# Reading the interface between a minibinder and an ABM domain-containing protein

We started with a helical minibinder of 94 residues that laid its first two helices, and the loop between them, against its target, an ABM domain-containing protein. All the structures and binding effects here were computed by a prediction model, and none was measured at the bench.

The target sequence: MTATNASSGPGFAVLYRWRLHSGSESAFIEAWSKVSGLLRSERGSLGSRLHRGADGLWYSYAQWPSAEARDVAFALGSVDPVASAQMAKAVSERFPEIVLDPVADFMLPMGADGS

The starting design: MPAPLTPAQEREFTKLLKAVLTVLRLLEEGEHSVRLALSLFRHQVEFFEEIGLEELAEEARRAIEEIESGNVTPEEWVEIVRRVAEAVEEAARQ

Predicted starting complex, target first:
């Protein structure tokens, strides 16, 4: 067991959850990708991944340096108000976010794919 | 302080003050996000110019230029953020 992140201090993860209008999936993916890319390039996000759940919901797993860093990032307003509105238009129901405290990590690295 | 701020402007000022103090604390604790700090400072420039606080806008603008120079050590950019945070704190006291 090598790279564990067993600290209660560093690291912050959130699971966002949505139901989409039928037929709005491509529009949602496009708008979500633009917003998420800008959060990473402009607001200090450590990245995120979008998933279609087998239960029919859509899930975004997102990482931030801390809850406070995420709060500052969102306090500055939307990174792309047009894309944010397009995401919202695609969503039929939004569920409460689930805050996750990273405890251990055995994921393969994904960032720099020059290995 | 220039003309009295509207309630909305007071809320925005307080939000940006809290944001810069939070960024400073995170930097002092070893969390580094140049992108977040730059976004914060750009918002500060726009807001402070809008409400006539030109000295604060200039401090934020200078911070952007220093960070974007690309030669800033971690210690130096903590000091840059601290300088801006202290200027905003002082203005809030007045």
């Amino acid at each position: 067991m090598t790279a564990t992140n067993a600290s209660s201090g560093p690291g912050f993860a959130v699971l966002y959850r949505w139901r989409l209008h039928s037929g709005s999936e491509s529009a949602f993916i496009e708008a979500w990708s633009k917003v998420s890319g800008l959060l990473r390039s402009e607001r200090g996000s450590l990245g995120s991944r979008l998933h279609r759940g087998a239960d029919g919901l859509w899930y975004s797993y997102a990482q931030w340096p801390s809850a406070e860093a995420r709060d500052v990032a969102f306090a500055l307003g939307s990174v792309d108000p047009v894309a944010s509105a397009q995401m919202a238009k695609a969503v039929s129901e939004r569920f409460p976010e689930i805050v996750l405290d990273p405890v251990a990590d055995f994921m393969l690295p994904m960032g720099a794919d020059g290995s | 302080m220039p003309a009295p701020l509207t309630p909305a402007q007071e809320r925005e000022f307080t939000k940006l003050l809290k944001a810069v103090l939070t960024v400073l604390r995170l930097l002092e604790e070893g969390e580094h996000s140049v992108r977040l700090a730059l976004s914060l400072f750009r918002h500060q420039v726009e807001f402070f110019e809008e409400i006539g606080l030109e000295e604060l806008a200039e401090e934020a603008r200078r911070a952007i230029e220093e960070i974007e120079s690309g030669n800033v050590t971690p210690e130096e950019w903590v000091e840059i953020v601290r300088r801006v945070a202290e200027a905003v704190e002082e203005a809030a006291r007045q």

Along the binder's first helix, K15, A19, T22 and L26 met a helical stretch of the target that presented E68, V72, A69 and A75. In the binder's loop, E31 rested against target P65. From the second helix, R35 and S39 hydrogen-bonded to the backbone of target S41 and E42, respectively. Binder L36 nestled among target R43, A69, V72 and A73, while binder L40 and H43 leaned on target L76.

A script chose the substitutions, and each candidate was built on, and compared with, the best design so far. Residues belong to the binder unless labelled as the target's.

## P4G and R35K

The first candidate combined P4G, in a loop without lasting target contact, and R35K, where the arginine had lain against target S41 and bonded to its backbone. The pair was predicted to bind more tightly, and both substitutions were carried forward.

G4 stayed out of the interface. K35 still touched target S41, but its hydrogen bond went to the backbone of target R40. Lysine may suit that backbone better, although neither substitution was tested alone.

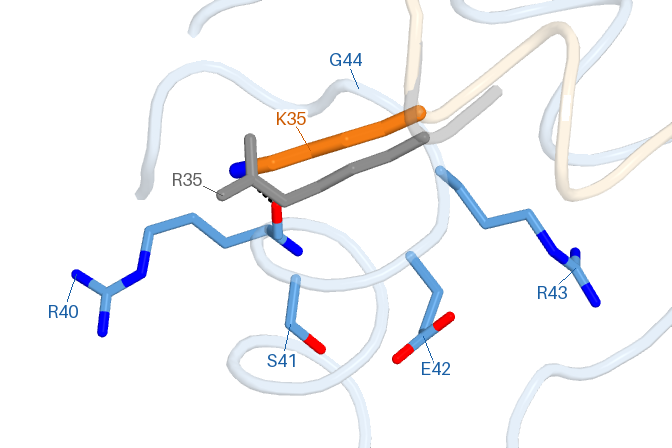
R35K beside target R40 through G44, with the old side chain in gray, the new one in orange and target residues in blue. The close-ups each come from a single predicted structure, whose polar contacts are dashed; the text follows the consensus of the predictions, so the two can differ.

## E31S and S39W

E31 by now both touched target P65 and hydrogen-bonded to target S66, while S39 only grazed target E42, R43 and L76. With E31S and S39W together, the modelled interaction got far weaker, and the pair was dropped.

The model could not place the binder reliably, leaving no new contacts to read. Serine may have been too short at position 31, or tryptophan too bulky at 39, or both.

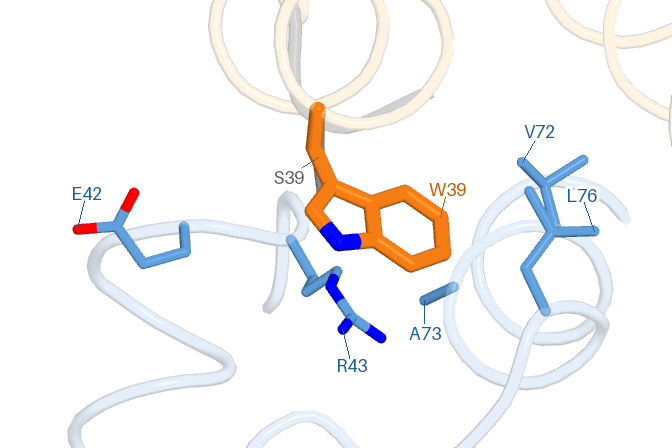
S39W with target E42, R43, V72, A73 and L76.

## A19N and E31Q

A19N replaced a first-helix alanine that brushed target V72, and E31Q took the charge off the glutamate at target P65 and S66. This candidate came out far behind in the prediction.

N19 pressed against target V72, but Q31 only skimmed target P65 and S66, with no hydrogen bond. K15 also lost its bond and its packing at target A75. Crowding along the helix and a looser loop could each have contributed.

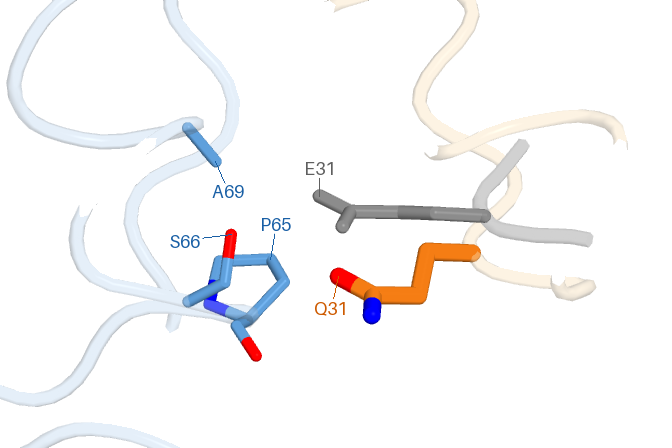
E31Q next to target P65, S66 and A69.

## R25K and E31R

Next came R25K, at a first-helix arginine that just reached target E68, along with E31R, again at the partner of target P65 and S66. The predicted effect was negative, so neither was kept.

K25 had no persistent contact, and R31 bonded to the backbone of target P65 instead of to target S66. T22 picked up packing against target E68. The exchanged bond may have been a poorer one, but its effect cannot be separated from that of R25K.

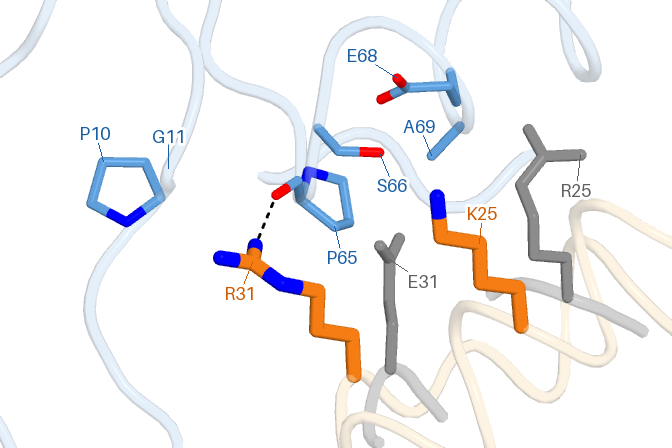
E31R and R25K with target residues including P65, S66, E68 and A69.

## K35M

K35 lay against target S41 and donated a hydrogen bond to the backbone of target R40. Given a methionine there, the design was expected to be a weaker binder, and lysine stayed.

M35 packed against target S41 and E42 without any hydrogen bond. Methionine is also long and flexible, but it has no amino group to offer a backbone carbonyl. That suggests the charged tip of lysine was worth more than the added packing.

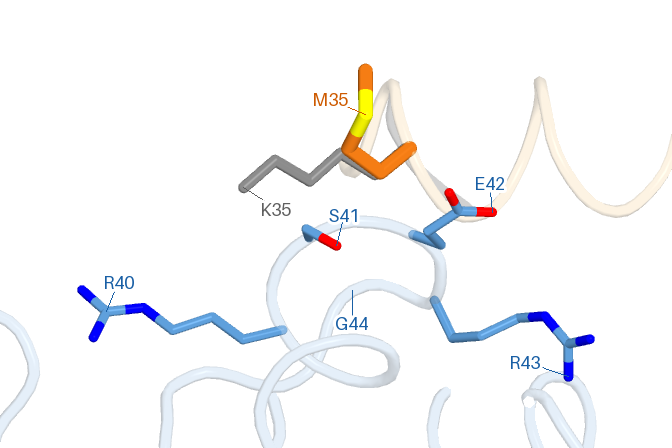
K35M alongside target R40 through G44.

## A19F

A19F put an aromatic ring where a methyl group had lightly touched target V72. The candidate was predicted to bind far more weakly.

F19 did meet target V72 and A75, but K15 lost its hold on target A75, and L26 came away from target E68. The ring probably acted as a wedge between closely set helices. Notice that a side chain can gain contacts while costing its neighbours theirs.

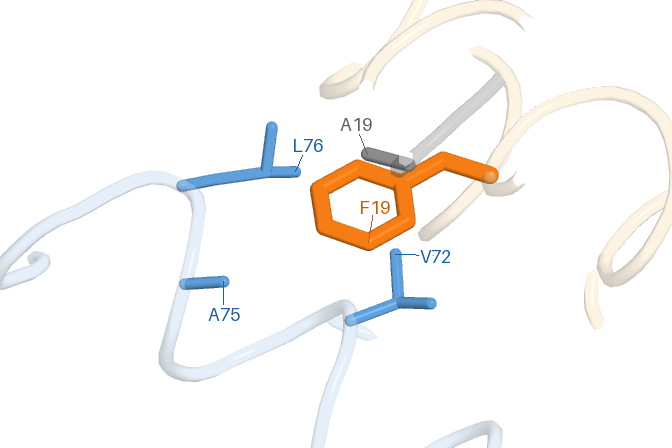
A19F facing target V72, A75 and L76.

## E31N

Here the glutamate that engaged target P65 and S66 was changed on its own, to asparagine. The modelled interaction became much weaker.

N31 made only glancing contact with target N5 and P65, and the bond to target S66 was gone. New packing of T22 against target E68 did not compensate. Asparagine is both shorter and neutral, so lost reach, lost charge or both could explain the result.

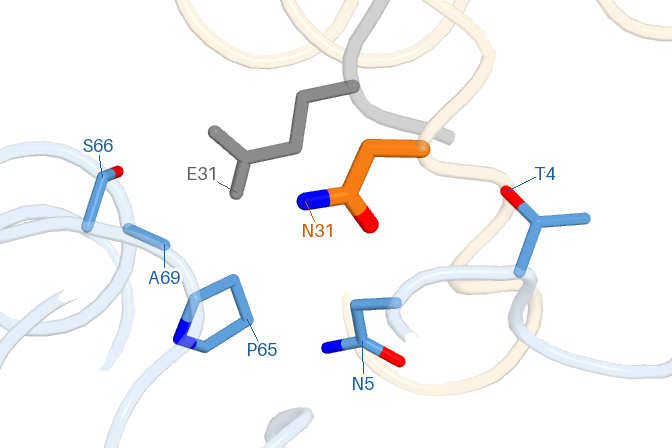
E31N among target T4, N5, P65, S66 and A69.

## K15M and V23R

Both of these substitutions fell in the first helix. K15 had rested on target A75 and bonded to its backbone, and V23 had been in faint contact with target V72. The predicted effect was strongly negative, and the pair was discarded.

No dependable bound arrangement emerged. Methionine cannot donate lysine's hydrogen bond, and arginine would bring a large charged group up to a hydrophobic valine. Either is a plausible cause.

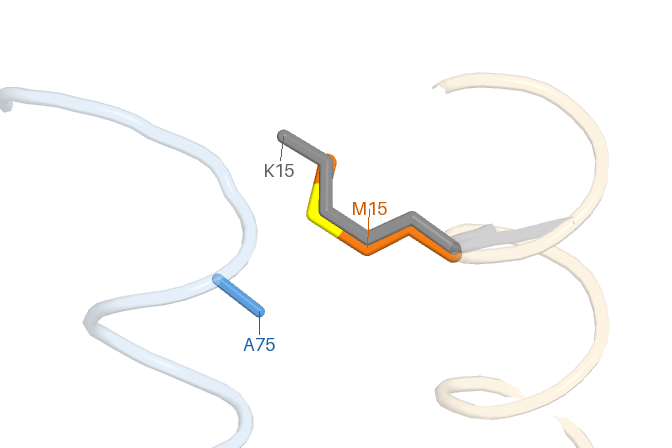
K15M near target A75, with the variant overlaid on the earlier design's pose.

## S33N

S33 sat in the loop leading into the second helix, just within reach of target G44. With asparagine in its place, the candidate came out ahead in the prediction and became the best design so far.

N33 lightly touched target P65 instead. So modest a contact does not explain the gain, though asparagine might favor a loop shape that suits this surface.

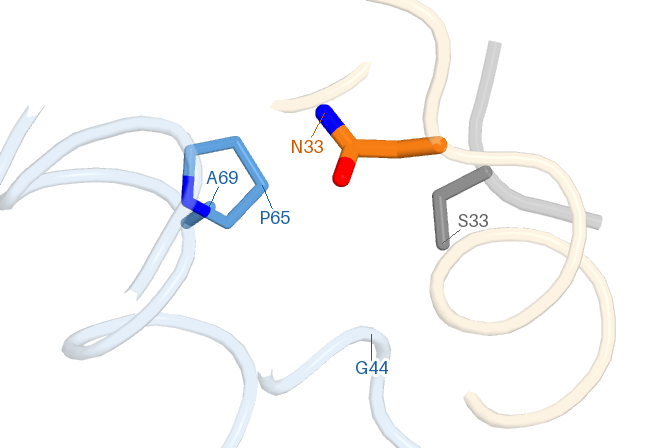
S33N with target G44, P65 and A69.

## L27A

L27A trimmed a first-helix leucine that had no regular contact with the target. The modelled interaction got stronger, and the substitution joined P4G, R35K and S33N.

A27 made no regular contact either, and K35 actually lost its packing against target S41. The contacts leave this improvement unexplained. An indirect effect on how the binder's helices settled is one possibility.

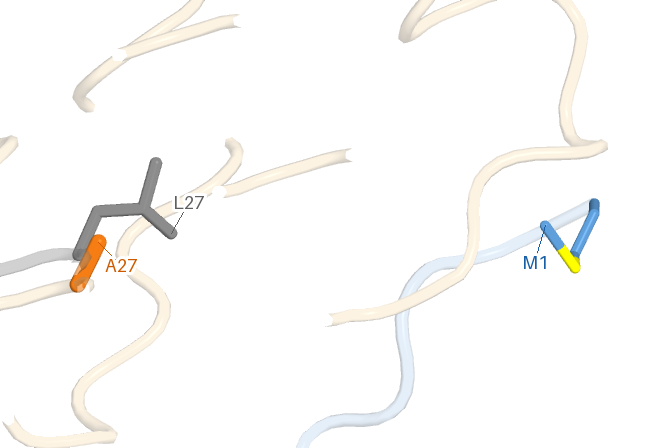
L27A shown with target M1.

## T73S

T73S removed a methyl group from a loop threonine outside the interface. Predicted binding was essentially unchanged, and the threonine was retained.

S73 likewise found no stable partner on the target, which fits a conservative substitution at a position with little part in binding.

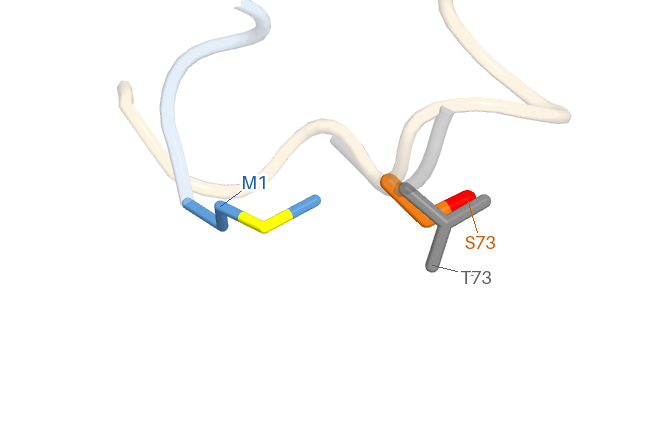
T73S shown with target M1.

## E31Y

Tyrosine then replaced the loop glutamate that lay on target P65 and bonded to target S66. This design was expected to be a far weaker binder.

Y31 packed against target N5 instead, and the binder shifted on the target. T22 gained contact with target E68 and K35 with target S41, while L26 lost target E68. Despite its hydroxyl group, the big ring apparently could not reproduce the fit of glutamate.

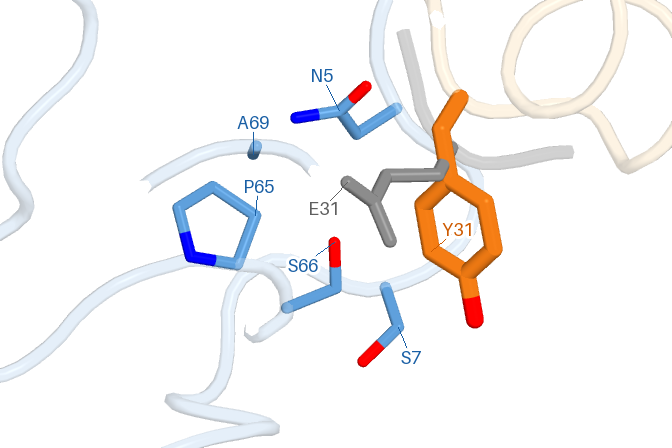
E31Y among target N5, S7, P65, S66 and A69.

## R25I and L26F

This candidate changed neighbours in the first helix: R25, which skimmed target E68, and L26, which sat against target E68 and A69. It fell far behind in the prediction.

I25 had no lasting contact, and F26 kept the leucine's partners. The visible loss was in the loop, where E31 let go of target P65 and S66. Perhaps the larger ring held the loop away, although R25I may share the responsibility.

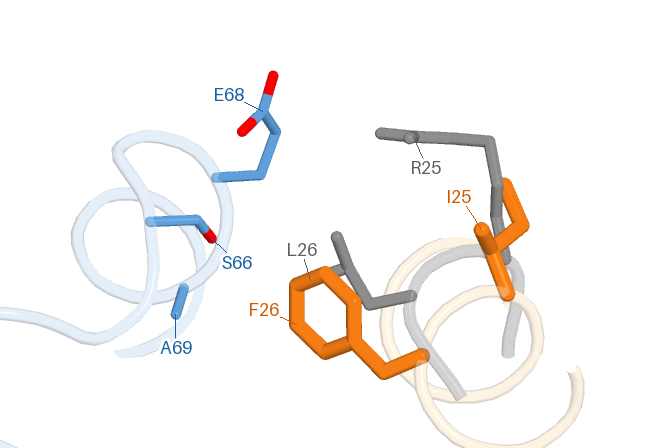
L26F and R25I beside target S66, E68 and A69.

## L26Y and E31D

L26Y enlarged the side chain on target E68 and A69, while E31D shortened the one at target P65 and S66. Together they were predicted to make the design bind much more weakly.

The binder's position was too uncertain to assign contacts. Keeping a negative charge at position 31 was not enough in this pairing, but we cannot tell whether the shorter reach or the tyrosine was at fault.

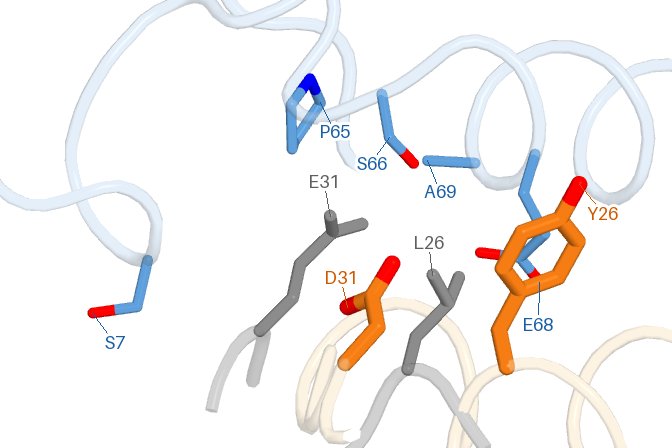
L26Y and E31D with target S7, P65, S66, E68 and A69.

## N33S

N33, now brushing target P65 and A69, was returned to serine, this time with L27A present. The predicted effect was negative, so asparagine remained.

S33 went back to grazing target G44. The contacts again explain little, but the preference for asparagine held with either leucine or alanine at position 27.

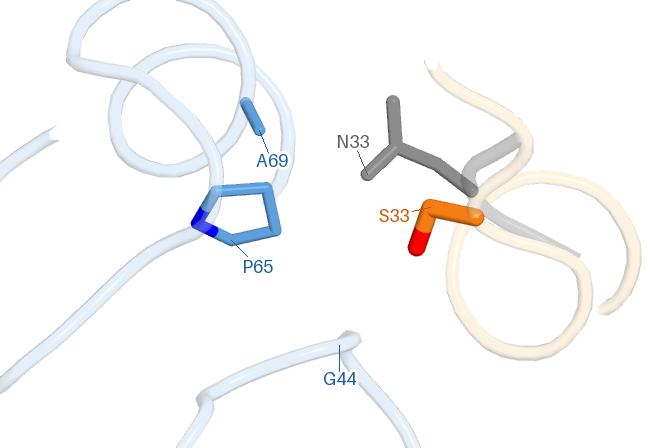
N33S with target G44, P65 and A69.

## E86S

E86S removed a charge from the fourth helix, where the glutamate had no consistent target contact. The candidate came out about level in the prediction and was not adopted.

S86 also stayed clear of the target, so this position was probably too remote to matter.

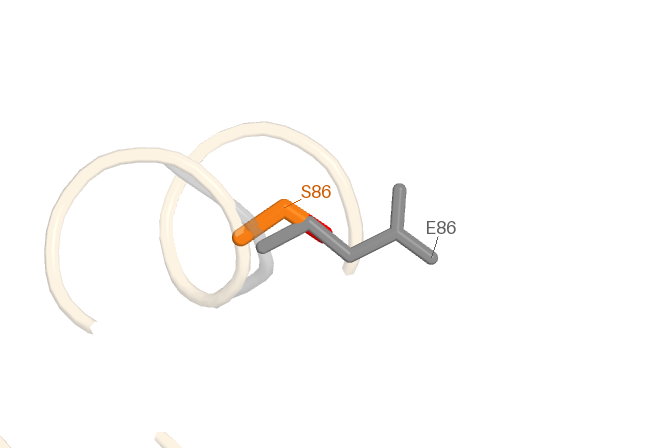
E86S, with no target residue near enough to be drawn.

## H32Y

H32, in the loop between E31 and N33, had no settled contact with the target. Changing it to tyrosine left the modelled interaction about as strong as before, and histidine was kept.

Y32 did pack against target M1. Chain ends are often mobile, which may be why touching one brought no clear benefit.

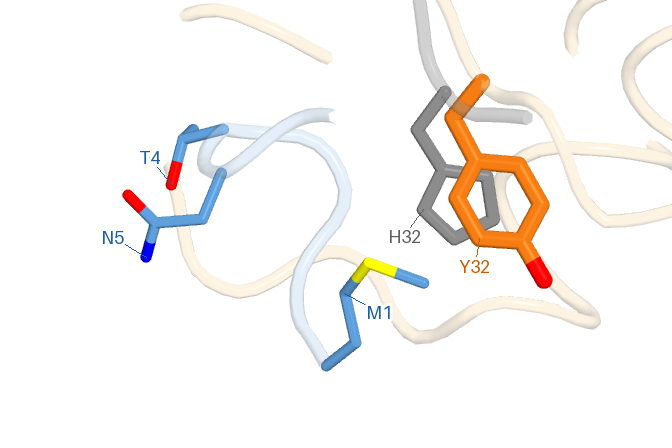
H32Y near target M1, T4 and N5.

## S39H

In the second helix, S39 was hydrogen-bonded to the backbone of target E42. With histidine there, the design was predicted to bind more weakly.

H39 both bonded to and lay against target R43, but one helical turn along, binder H43 lost its backbone bond and its packing at target L76. The larger side chain seems to have made its own contacts at that neighbour's expense.

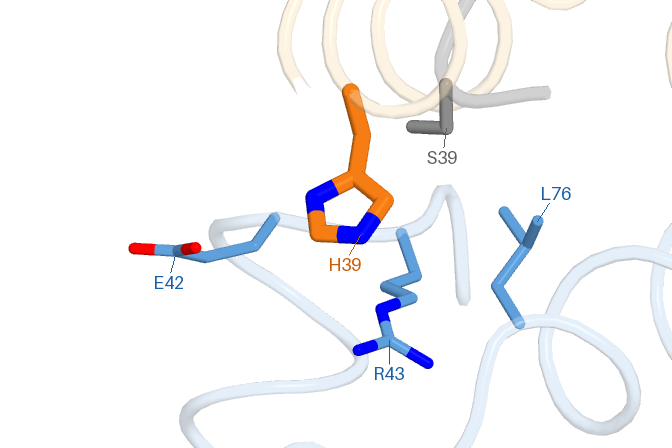
S39H beside target E42, R43 and L76.

## S39K

S39K swapped the same serine, with its bond to the backbone of target E42, for a long, positively charged lysine. The predicted effect was heavily negative, and serine stayed.

The model found no convincing way to seat the binder. Limited room is a reasonable inference, since the histidine and tryptophan candidates also fell behind. Repulsion from target R43 may have added to the cost for lysine.

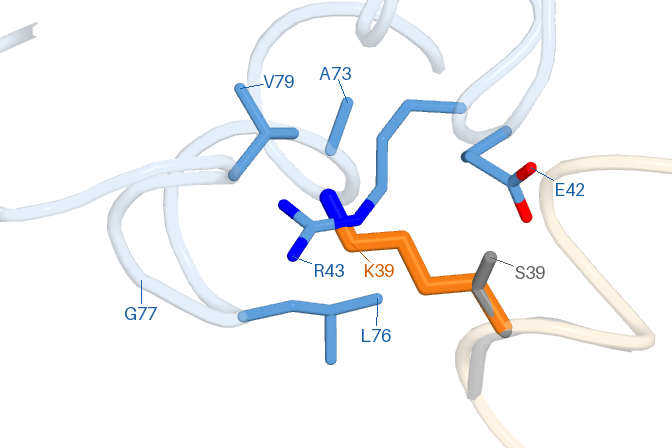
S39K overlaid on the earlier design's pose, with target residues including E42, R43, A73 and L76.

## P4G, L27A, S33N and R35K together

The best design overall carried these four substitutions. It was predicted to bind far more tightly than the starting design, and its interface was modelled with confidence.

Its sequence: MPAGLTPAQEREFTKLLKAVLTVLRLAEEGEHNVKLALSLFRHQVEFFEEIGLEELAEEARRAIEEIESGNVTPEEWVEIVRRVAEAVEEAARQ

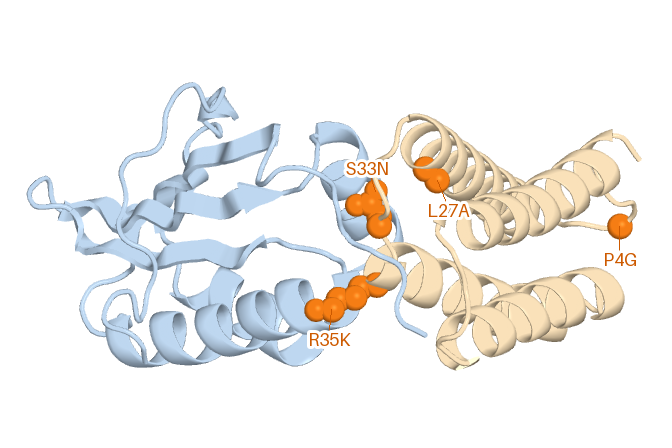
The whole final complex, with the target in pale blue, the binder in pale orange and the side chains that differ from the start as orange spheres.

So what did this target want from a binder? The predictions favored a close, largely hydrophobic fit against the target helix running from E68 to L76. A19 and T22 met target V72, L26 met target E68 and A69, L36 sat among target R43, A69, V72 and A73, and L40 covered target L76. A small side chain was preferred at 19, and leucine at 26, though the aromatic alternatives at 26 came only in pairs. T22, L36, L40 and H43 were never varied, so their roles rest on modelled contacts alone.

Around that core, the predictions favored polar side chains of suitable length, mostly bonding to the target's backbone: K15 to target A75, K35 to target R40, the small S39 to target E42, and H43 to target L76. In the loop, they favored glutamate at 31, engaging target P65 and S66. Every candidate that replaced it fell behind, and asparagine and tyrosine did so on their own. Asparagine at 33 and alanine at 27 were also preferred, for reasons the contacts did not reveal.

The predictions argued against bulk at 19 or 39, a nonpolar side chain at 35, and changes that pulled E31 from its partners. Several weaker candidates gained contacts in the model, so a new contact is best judged by whether the rest of the interface survives it.